# An antibody Fv against the RsbU N-terminal domain

The binder covers a mostly helical surface on the target, a phosphoserine phosphatase RsbU N-terminal domain-containing protein from Actinomycetes. One stretch of this surface mixes arginines with nonpolar side chains. The other sets an isoleucine and a proline among acidic residues.

Target sequence: MTPLENLQRDYRAAFLQYLPRREEAALHTGYKLGRAAVTDGLSILELARVHHEVFLEVLCDIPTEDLTAVTTAASDFFLEVLATFDMAQRGFLDGN

Starting Fv: VH: EVQLVQSGAEVKKPGESLKISCKGSGYTFTDYQIGWVRQMPGKGLEWMGIIKRNFSGTRYSPSFQGQVTISADKSISTAYLQWSSLKASDTAMYYCARINYIRDSLWVIDYWGQGTLVTVSS VL: QSVLTQPPSVSGAPGQRVTISCTGSSSNPGIFDVVHWYQQLPGTAPKLLIYGNDKRASGVPDRFSGSKSGTSASLAITGLQSEDEADYYCQSLDGSLVVDVFGGGTKLTVL

The predicted pose of the binder on its target:
């Protein structure tokens, strides 16, 4: 599988693990995904596309009454992924 | 009372087409996914695929992709499972299932149809 | 082959306690975090028994209970009765397949 296909599979699995319990262990997996994406040479746009695809897939199957909770969980998870990606990029730039 | 009522048993020959139905009542039909589950004689339950909420799309188990078609008609609260060309190996019991999202429990089947027995033989 | 592994059969005497295990594959990184259980009485459609690892569906007696630890989930039946003789299936989401999966099923025989 390509790095992007691996990211999509792993992102979906980690988010769906996070969604029911919203625990730090699953959120930490999101952190690791951000770092792996940088290591694999994936762009932040490719990462955002993966988030978008996973989020839309889940959202289509969520009752209206749970949309706010699921959207909040998706946002928190994505921010964790982006934060580790951003810190990896900052460390790279600052290591000069 | 939530009910899923399936069409009656079918006896078919290989090569024939078939469309079986699952009619929901007692709830807002489009608010839930409907899934289809196969049970071959003497065997366990096999996930076939779903039609999503508000019929926004379908998803199939890899083993059934291209083998069957799942569809629905909102106006009569009915989901369908369809074969274009039946095989003897399609002989099985077929269940429809209502899939509900429950916070902290993800998606679960909360109601099942009574089953439709399909027999395919020469 | 099922991603979720259940024993093919279990048995117990009336009044006894039995457990049915459901084990997720550690080699498949799919999701095994939330497990549901279904009961299929002979000649009938399945019905929901336990959802969300440990929550009983409406009308299910409290002698049925569920639990989960790591990659293993368990259905326990206490005060075993003859009407409990059935097939039991676990179900969980498999992220690698994008659809739900069932365990292979366990036939419970009441002796």
């Amino acid at each position: 599988m390509t790095p992007l296909e691996n990211l999509q599979r792993d992102y979906r699995a980690a988010f769906l693990q996070y969604l029911p319990r919203r625990e730090e262990a699953a959120l930490h997996t999101g952190y690791k995904l951000g770092r792996a994406a940088v290591t694999d040479g994936l762009s932040i746009l490719e990462l955002a596309r993966v988030h978008h695809e996973v989020f839309l897939e889940v959202l289509c199957d969520i009752p209206t009454e749970d949309l706010t909770a699921v959207t909040t969980a998706a946002s928190d998870f994505f921010l964790e992924v982006l934060a580790t990606f951003d810190m990896a990029q900052r460390g790279f730039l600052d290591g000069n | 009372e939530v009910q899923l009522v399936q069409s009656g048993a079918e006896v078919k020959k290989p090569g024939e087409s078939l469309k079986i139905s699952c009619k929901g009542s007692g709830y807002t039909f489009t608010d839930y996914q409907i899934g289809w589950v196969r049970q071959m004689p003497g065997k366990g339950l096999e996930w076939m695929g779903i039609i999503k909420r508000n019929f926004s799309g379908t998803r199939y188990s890899p083993s059934f992709q291209g083998q069957v078609t799942i569809s629905a008609d909102k106006s009569i609260s009915t989901a369908y499972l369809q074969w274009s060309s039946l095989k003897a190996s399609d002989t099985a019991m077929y269940y429809c299932a209502r899939i509900n999202y429950i916070r902290d429990s993800l998606w679960v089947i909360d109601y099942w149809g009574q089953g439709t027995l399909v027999t395919v033989s020469s | 082959q099922s991603v979720l592994t259940q024993p093919p059969s279990v048995s117990g005497a009336p009044g006894q306690r039995v457990t049915i295990s459901c084990t997720g594959s550690s080699s498949n990184p799919g999701i095994f975090d939330v497990v549901h259980w279904y009961q299929q009485l002979p000649g009938t459609a399945p019905k929901l028994l336990i959802y969300g690892n440990d929550k009983r569906a409406s009308g299910v007696p409290d002698r049925f209970s569920g639990s989960k630890s790591g990659t293993s989930a368990s259905l326990a039946i206490t005060g075993l009765q003859s009407e409990d003789e059935a097939d039991y299936y676990c179900q969980s989401l498999d992220g690698s397949l994008v659809v739900d999966v069932f365990g292979g099923g366990t036939k419970l025989t009441v002796l």

All structures here are computed, and every binding outcome is a prediction from a modeled interface rather than a measurement. Numbering runs sequentially along each chain, without an antibody numbering scheme. Binder residues are marked heavy or light.

## 1. Heavy Gln33Ser/Tyr101Met

With the starting design as the baseline, heavy Gln33Ser/Tyr101Met sharply lowers predicted affinity. Heavy Gln33 in CDR-H1 hydrogen-bonds to target Asp61, while heavy Tyr101 in CDR-H3 lies against target Ile62, Pro63 and Asp66. Serine has less reach and methionine lacks a ring, so either could be costly, but the candidate has no reliable pose to inspect.

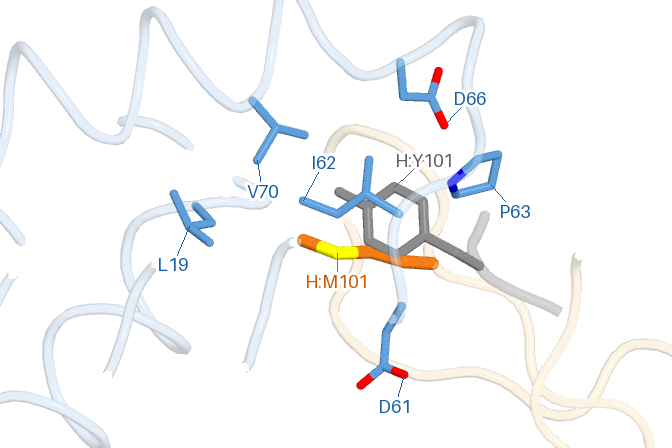
Heavy Tyr101Met is shown near target Ile62, Pro63 and Asp66, with the old side chain gray, the new one orange and target residues blue. Dashes in these pictures mark polar contacts in a single prediction; only those that persist from model to model count as bonds in the text.

## 2. Heavy Tyr101Val/Trp107Lys

The predicted outcome for heavy Tyr101Val/Trp107Lys, compared with the start, is a large loss. Heavy Trp107 rests on target Leu16, Asp61 and Ile62 and hydrogen-bonds to the Asp61 backbone. Removing both CDR-H3 aromatics probably strips away much of the central packing, although no dependable complex emerges to confirm this.

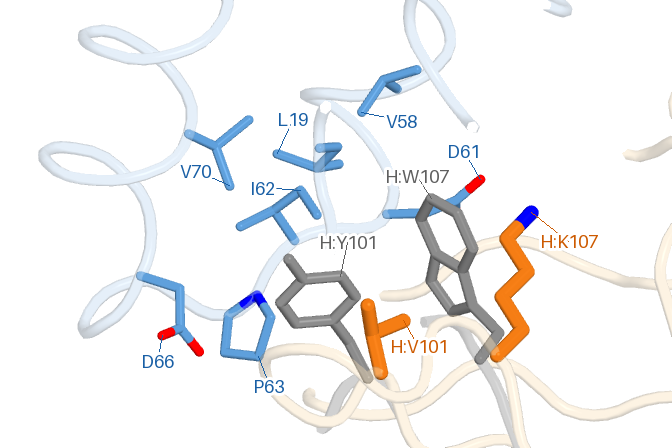
Heavy Tyr101Val/Trp107Lys is laid onto the earlier pose beside target Asp61, Ile62 and Pro63.

## 3. Light Val98Ile

For light Val98Ile, modeled binding shows a large gain over the start. In CDR-L3, valine only grazes target Arg12, whereas isoleucine packs against both Arg12 and Leu16. One extra carbon appears to close a gap. Nearby, light Ser96 gains a backbone hydrogen bond to target Arg12. Heavy Arg59 also gains a salt bridge to target Asp61, while heavy Arg103 loses one to target Asp66. This substitution is carried forward.

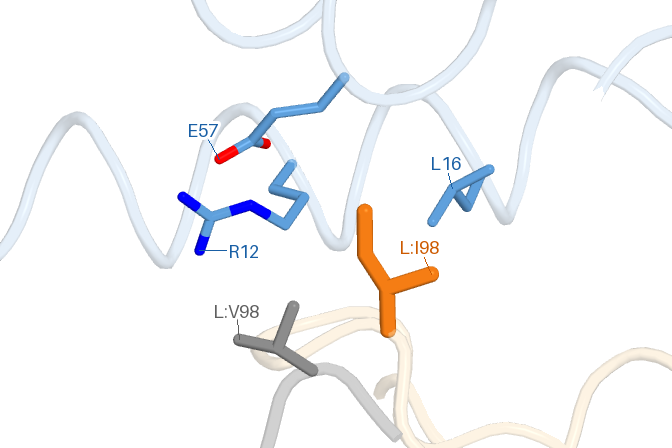
Light Val98Ile is shown with target Arg12, Leu16 and Glu57.

## 4. Light Phe32Leu

The light Phe32Leu form is predicted to grip the target less tightly than the best design so far. Neither side chain makes a lasting target contact from this CDR-L1 position, so the contacts do not explain the loss.

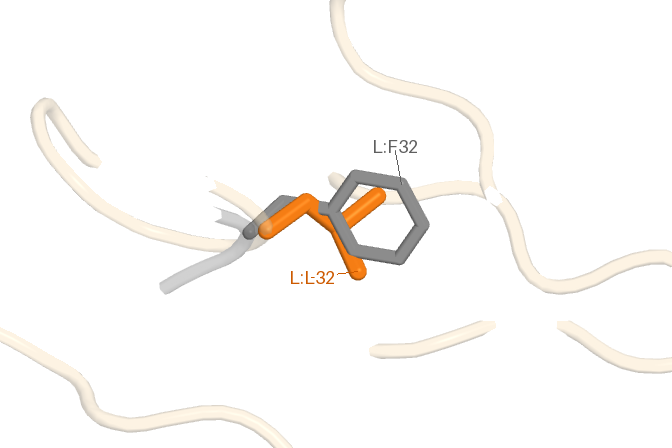
Light Phe32Leu is shown with no target residue close enough to draw.

## 5. Light Gly30Glu

The expected effect of light Gly30Glu is much weaker binding. Glycine and glutamate alike only brush target Ala13, and heavy Trp107 even gains packing on target Ile62. The contacts offer no clear cause, though CDR-L1 may need glycine's backbone freedom.

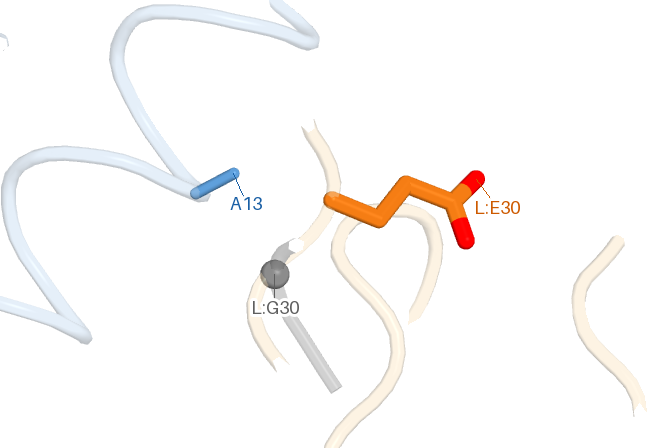
Light Gly30Glu is shown beside target Ala13.

## 6. Light Gly95Asp

Against the best design so far, light Gly95Asp greatly lowers predicted affinity. This CDR-L3 glycine skims target Arg12, Ala13 and Leu16, whereas aspartate skims Arg9 and Ala13. Light Leu93 picks up target Leu16, but light Ile98 loses it. The light Ser96 hydrogen bond and the salt bridge from heavy Arg59 to target Asp61 also disappear. Adding a side chain seems to disturb how the loop sits on the helix.

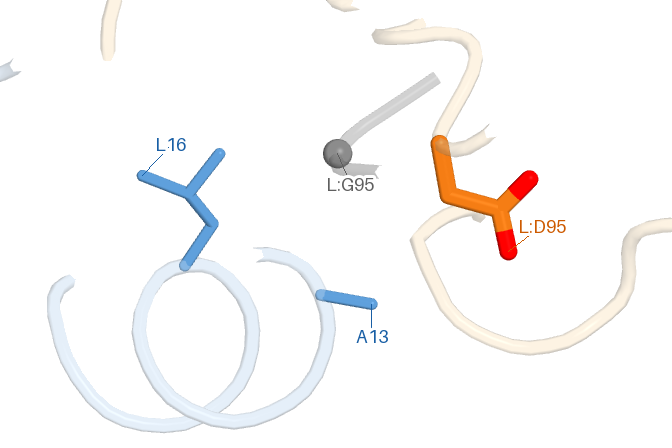
Light Gly95Asp is shown with target Ala13 and Leu16.

## 7. Light Phe32Leu/Val34Leu

The computed outcome for light Phe32Leu/Val34Leu is a gain over the best design so far. Light Leu32 now packs against target Leu16 and Gln17, and light Leu34 keeps valine's contact with target Pro20. Between them, light Asp33 trades its salt bridge with target Arg21 for a backbone hydrogen bond to Gln17. Heavy Arg103 regains its salt bridge, and heavy Arg53 shifts its hydrogen bonding from target Ile62 to Asp61.

Only light Val34Leu separates this from candidate 4, which suggests that it helps reseat CDR-L1. Its effect without light Leu32 is untested. Both substitutions are carried forward.

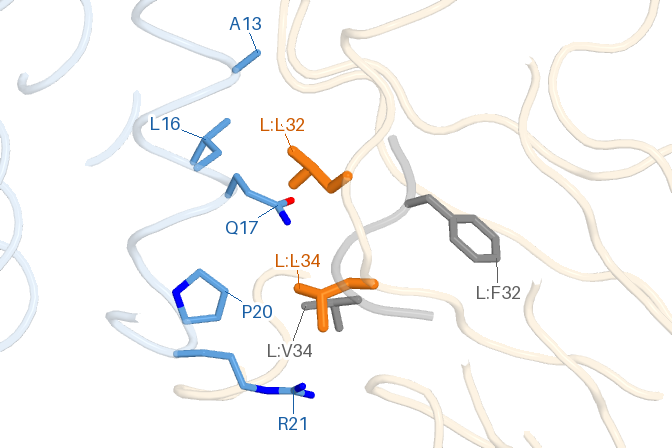
Light Phe32Leu/Val34Leu is shown with target Leu16, Gln17, Pro20 and Arg21.

## 8. Heavy Arg53Leu/light Gly30Asn

For heavy Arg53Leu/light Gly30Asn, modeled binding falls far below the best design so far. Heavy Arg53 in CDR-H2 lies across target Asp61, Ile62 and Pro63, while leucine holds no stable contact. Light Asn30 settles against target Ala13 and heavy Lys52 gains a salt bridge to target Asp61, yet these additions do not compensate. Losing arginine's reach is a plausible cause, but so is losing the glycine.

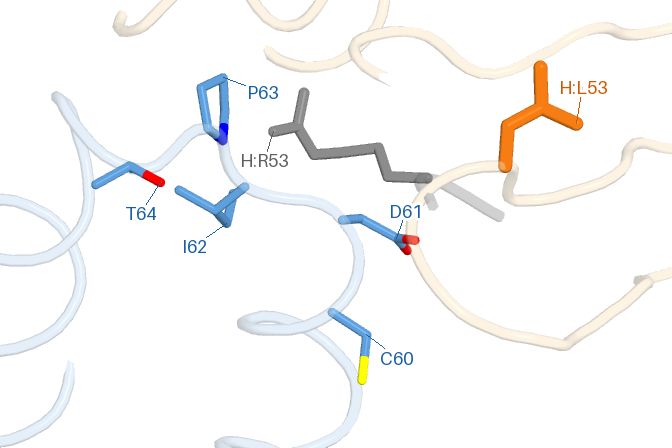
Heavy Arg53Leu is shown with target Asp61, Ile62 and Pro63.

## 9. Light Ile98Val

The light Ile98Val form is predicted to hold the target far less tightly. Returning to valine gives up the packing on target Arg12 and Leu16. CDR-L1 also loses its contact with target Leu16 and its backbone hydrogen bond to Gln17. As in candidate 3, the longer side chain seems to support contacts beyond its own.

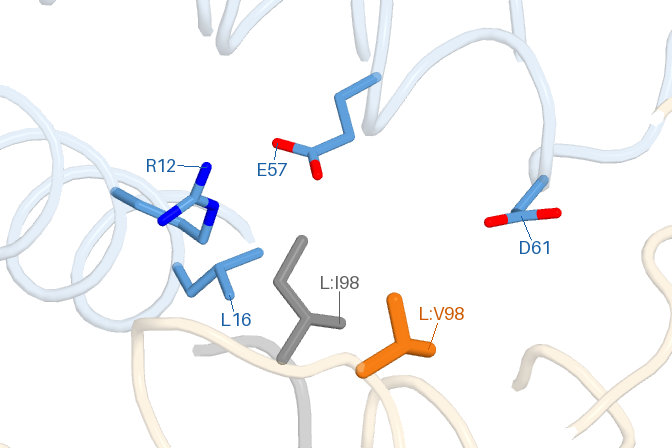
Light Ile98Val is shown with target Arg12, Leu16, Glu57 and Asp61.

## 10. Light Gly95Phe/Ile98Arg

Light Gly95Phe/Ile98Arg is expected to make binding much weaker. In the best design so far, light Gly95 shares a backbone-to-backbone hydrogen bond with target Ala13. Phenylalanine instead packs on target Ala13, Leu16 and Gln17, and light Leu32 loses the latter two. Light Arg98 exchanges isoleucine's packing for salt bridges to target Glu57 and Asp61. The new contacts apparently cannot replace the old fit, though neither substitution can be blamed alone.

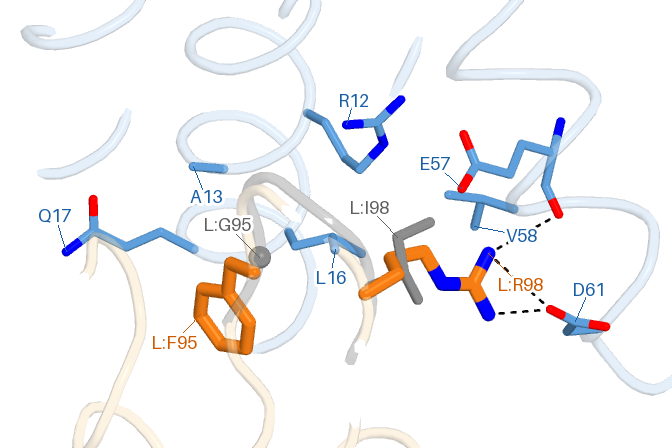
Light Gly95Phe/Ile98Arg is shown with target Ala13, Leu16, Gln17, Glu57 and Asp61.

## 11. Light Gly52Asp/Leu93Lys

With the best design so far as the baseline, light Gly52Asp/Leu93Lys steeply lowers predicted affinity. Light Gly52 in CDR-L2 hydrogen-bonds through its backbone to target Arg21, and light Leu93 lightly touches target Leu16. Either site may lack room for a charged group, but without a trustworthy pose the cause stays open.

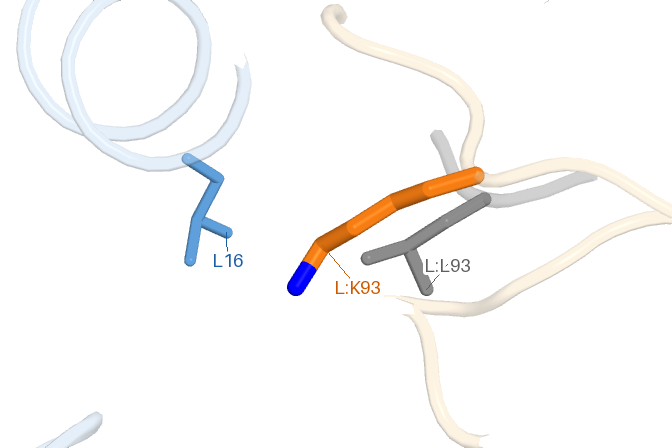
Light Leu93Lys is laid onto the earlier pose near target Leu16.

## 12. Light Gly95Glu

The predicted outcome for light Gly95Glu is a large loss relative to the best design so far. The candidate cannot be placed reliably on the target. Glycine's backbone bond to target Ala13 implies a close approach, and crowding there would fit the results for aspartate, phenylalanine and glutamate alike.

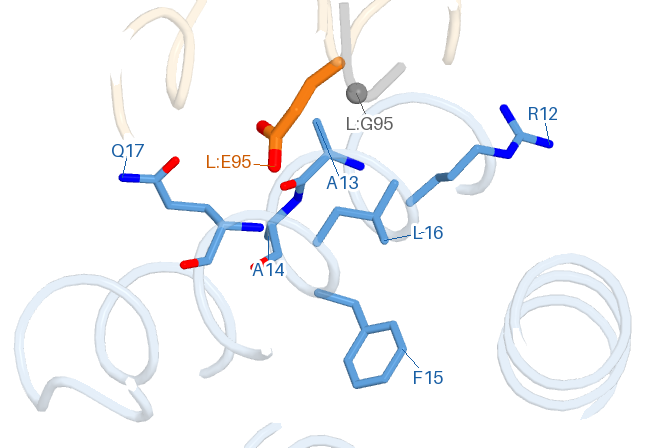
Light Gly95Glu is laid onto the earlier pose beside target Arg12, Ala13 and Leu16.

## 13. Heavy Asp104Tyr

For heavy Asp104Tyr, computed binding drops far below the best design so far. Aspartate sits at the fringe of target Pro20 and Arg21, whereas tyrosine engages Arg22, Asp66 and Ala69. The pose shifts, and heavy Lys52 and Arg53 lose their packing on target Asp61. The bulky ring appears to win local contacts at the expense of CDR-H2.

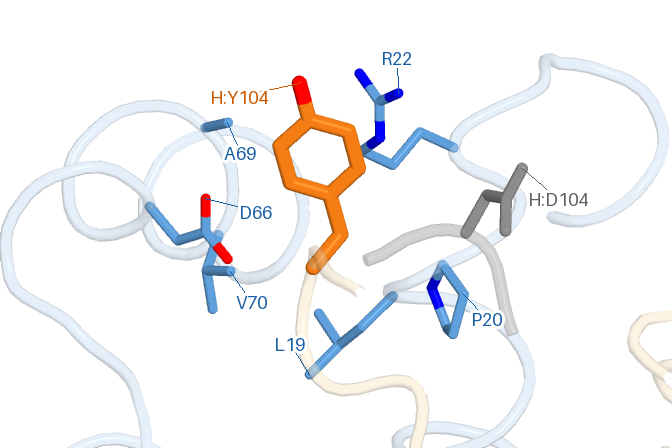
Heavy Asp104Tyr is shown near target Arg22, Asp66 and Ala69, with the old binder laid onto the new pose.

## 14. Heavy Tyr101Met

The heavy Tyr101Met form is predicted to grip much less tightly. Tyrosine covers target Ile62, Pro63 and Asp66, and with methionine no convincing pose is found. Unlike candidates 1 and 2, this one isolates the position. A broad, rigid ring probably suits the proline-containing patch better than an aliphatic chain does.

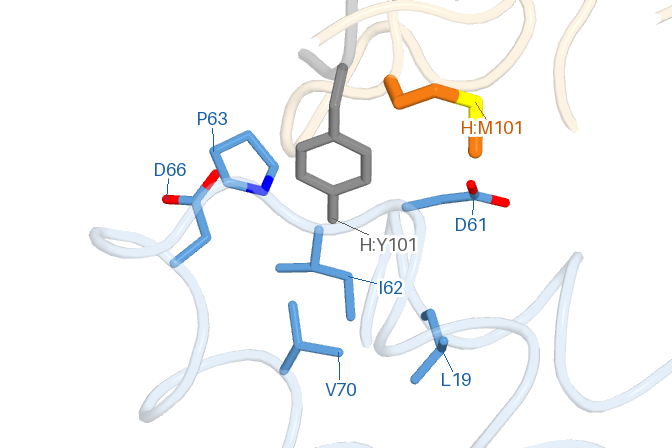
Heavy Tyr101Met is shown with target Ile62, Pro63 and Asp66.

## 15. Heavy Arg53Lys/light Asp33Arg

The expected effect of heavy Arg53Lys/light Asp33Arg is far weaker binding. Heavy Lys53 keeps the charge but leaves target Ile62 and Pro63, contacting Cys60 and Asp61. Light Arg33 still touches target Gln17 but lacks aspartate's hydrogen bonds, and light Leu32 loses its packing. Both stretches of the site are disturbed, so either substitution may contribute.

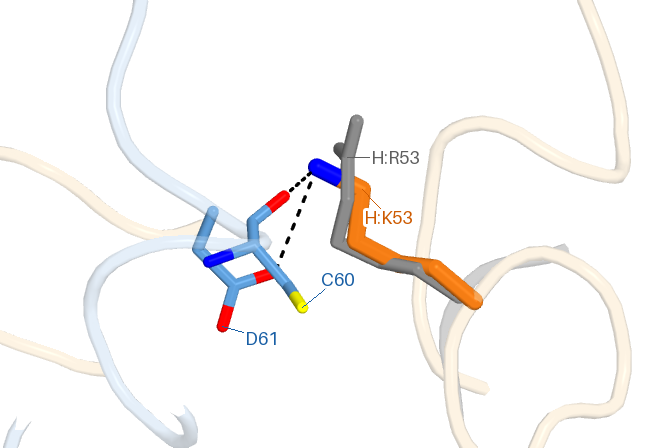
Heavy Arg53Lys is shown near target Cys60 and Asp61, with the old binder laid onto the new pose.

## 16. Light Ser96Ile

Against the best design so far, light Ser96Ile lowers predicted affinity. Both residues lean on target Arg9 and make a backbone hydrogen bond to Arg12, so these contacts leave the loss unexplained. A small polar group may simply suit this charged edge better.

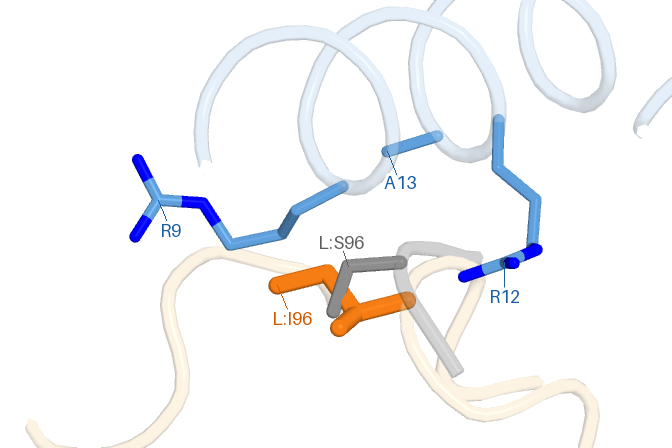
Light Ser96Ile is shown with target Arg9, Arg12 and Ala13.

## 17. Light Asp100His

The modeled outcome for light Asp100His is a gain over the best design so far. Neither residue contacts the target consistently from this CDR-L3 position. Heavy Arg53 regains its hydrogen bond to the backbone of target Ile62, so the benefit is presumably indirect, by a route the contacts do not reveal. The substitution is kept.

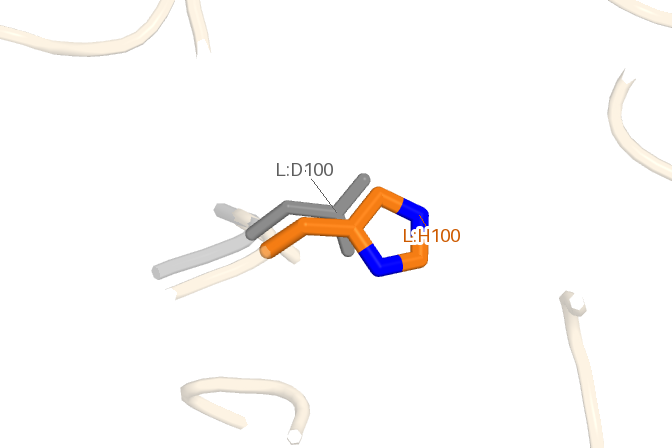
Light Asp100His is shown with no target residue near enough to draw.

## The resulting design

Candidate 17 is the best overall, with predicted binding far stronger than the start. It carries light Phe32Leu/Val34Leu/Val98Ile/Asp100His and an unchanged heavy chain.

Final Fv: VH: EVQLVQSGAEVKKPGESLKISCKGSGYTFTDYQIGWVRQMPGKGLEWMGIIKRNFSGTRYSPSFQGQVTISADKSISTAYLQWSSLKASDTAMYYCARINYIRDSLWVIDYWGQGTLVTVSS VL: QSVLTQPPSVSGAPGQRVTISCTGSSSNPGILDLVHWYQQLPGTAPKLLIYGNDKRASGVPDRFSGSKSGTSASLAITGLQSEDEADYYCQSLDGSLIVHVFGGGTKLTVL

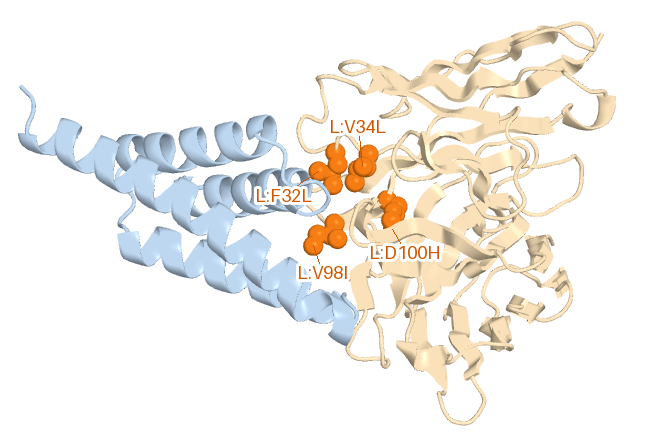
The final complex shows the target in pale blue and the binder in pale orange, with side chains that differ from the start as orange spheres.

## What this target wants from a binder

On the heavy chain, the predictions favor aromatic Tyr101 over target Ile62 and Pro63. They also support keeping heavy Trp107 between target Leu16 and Asp61, and the long heavy Arg53 along target Asp61 to Pro63, although both are changed only in paired substitutions. Heavy Leu106 adds nonpolar packing, and heavy Arg103 pairs with target Asp66.

On the light chain, they favor medium-sized aliphatic residues around target Leu16 and Pro20: light Ile98, and light Leu32 together with Leu34. Light Asp33 and Ser96 supply hydrogen bonds, and light His100 is preferred to aspartate despite having no steady contact.

The predictions argue against adding side chains at light Gly95 or glutamate at light Gly30, shortening light Ile98, and putting a bulky ring at heavy Asp104. Extra contacts, even salt bridges, do not assure better modeled binding when they displace the existing fit.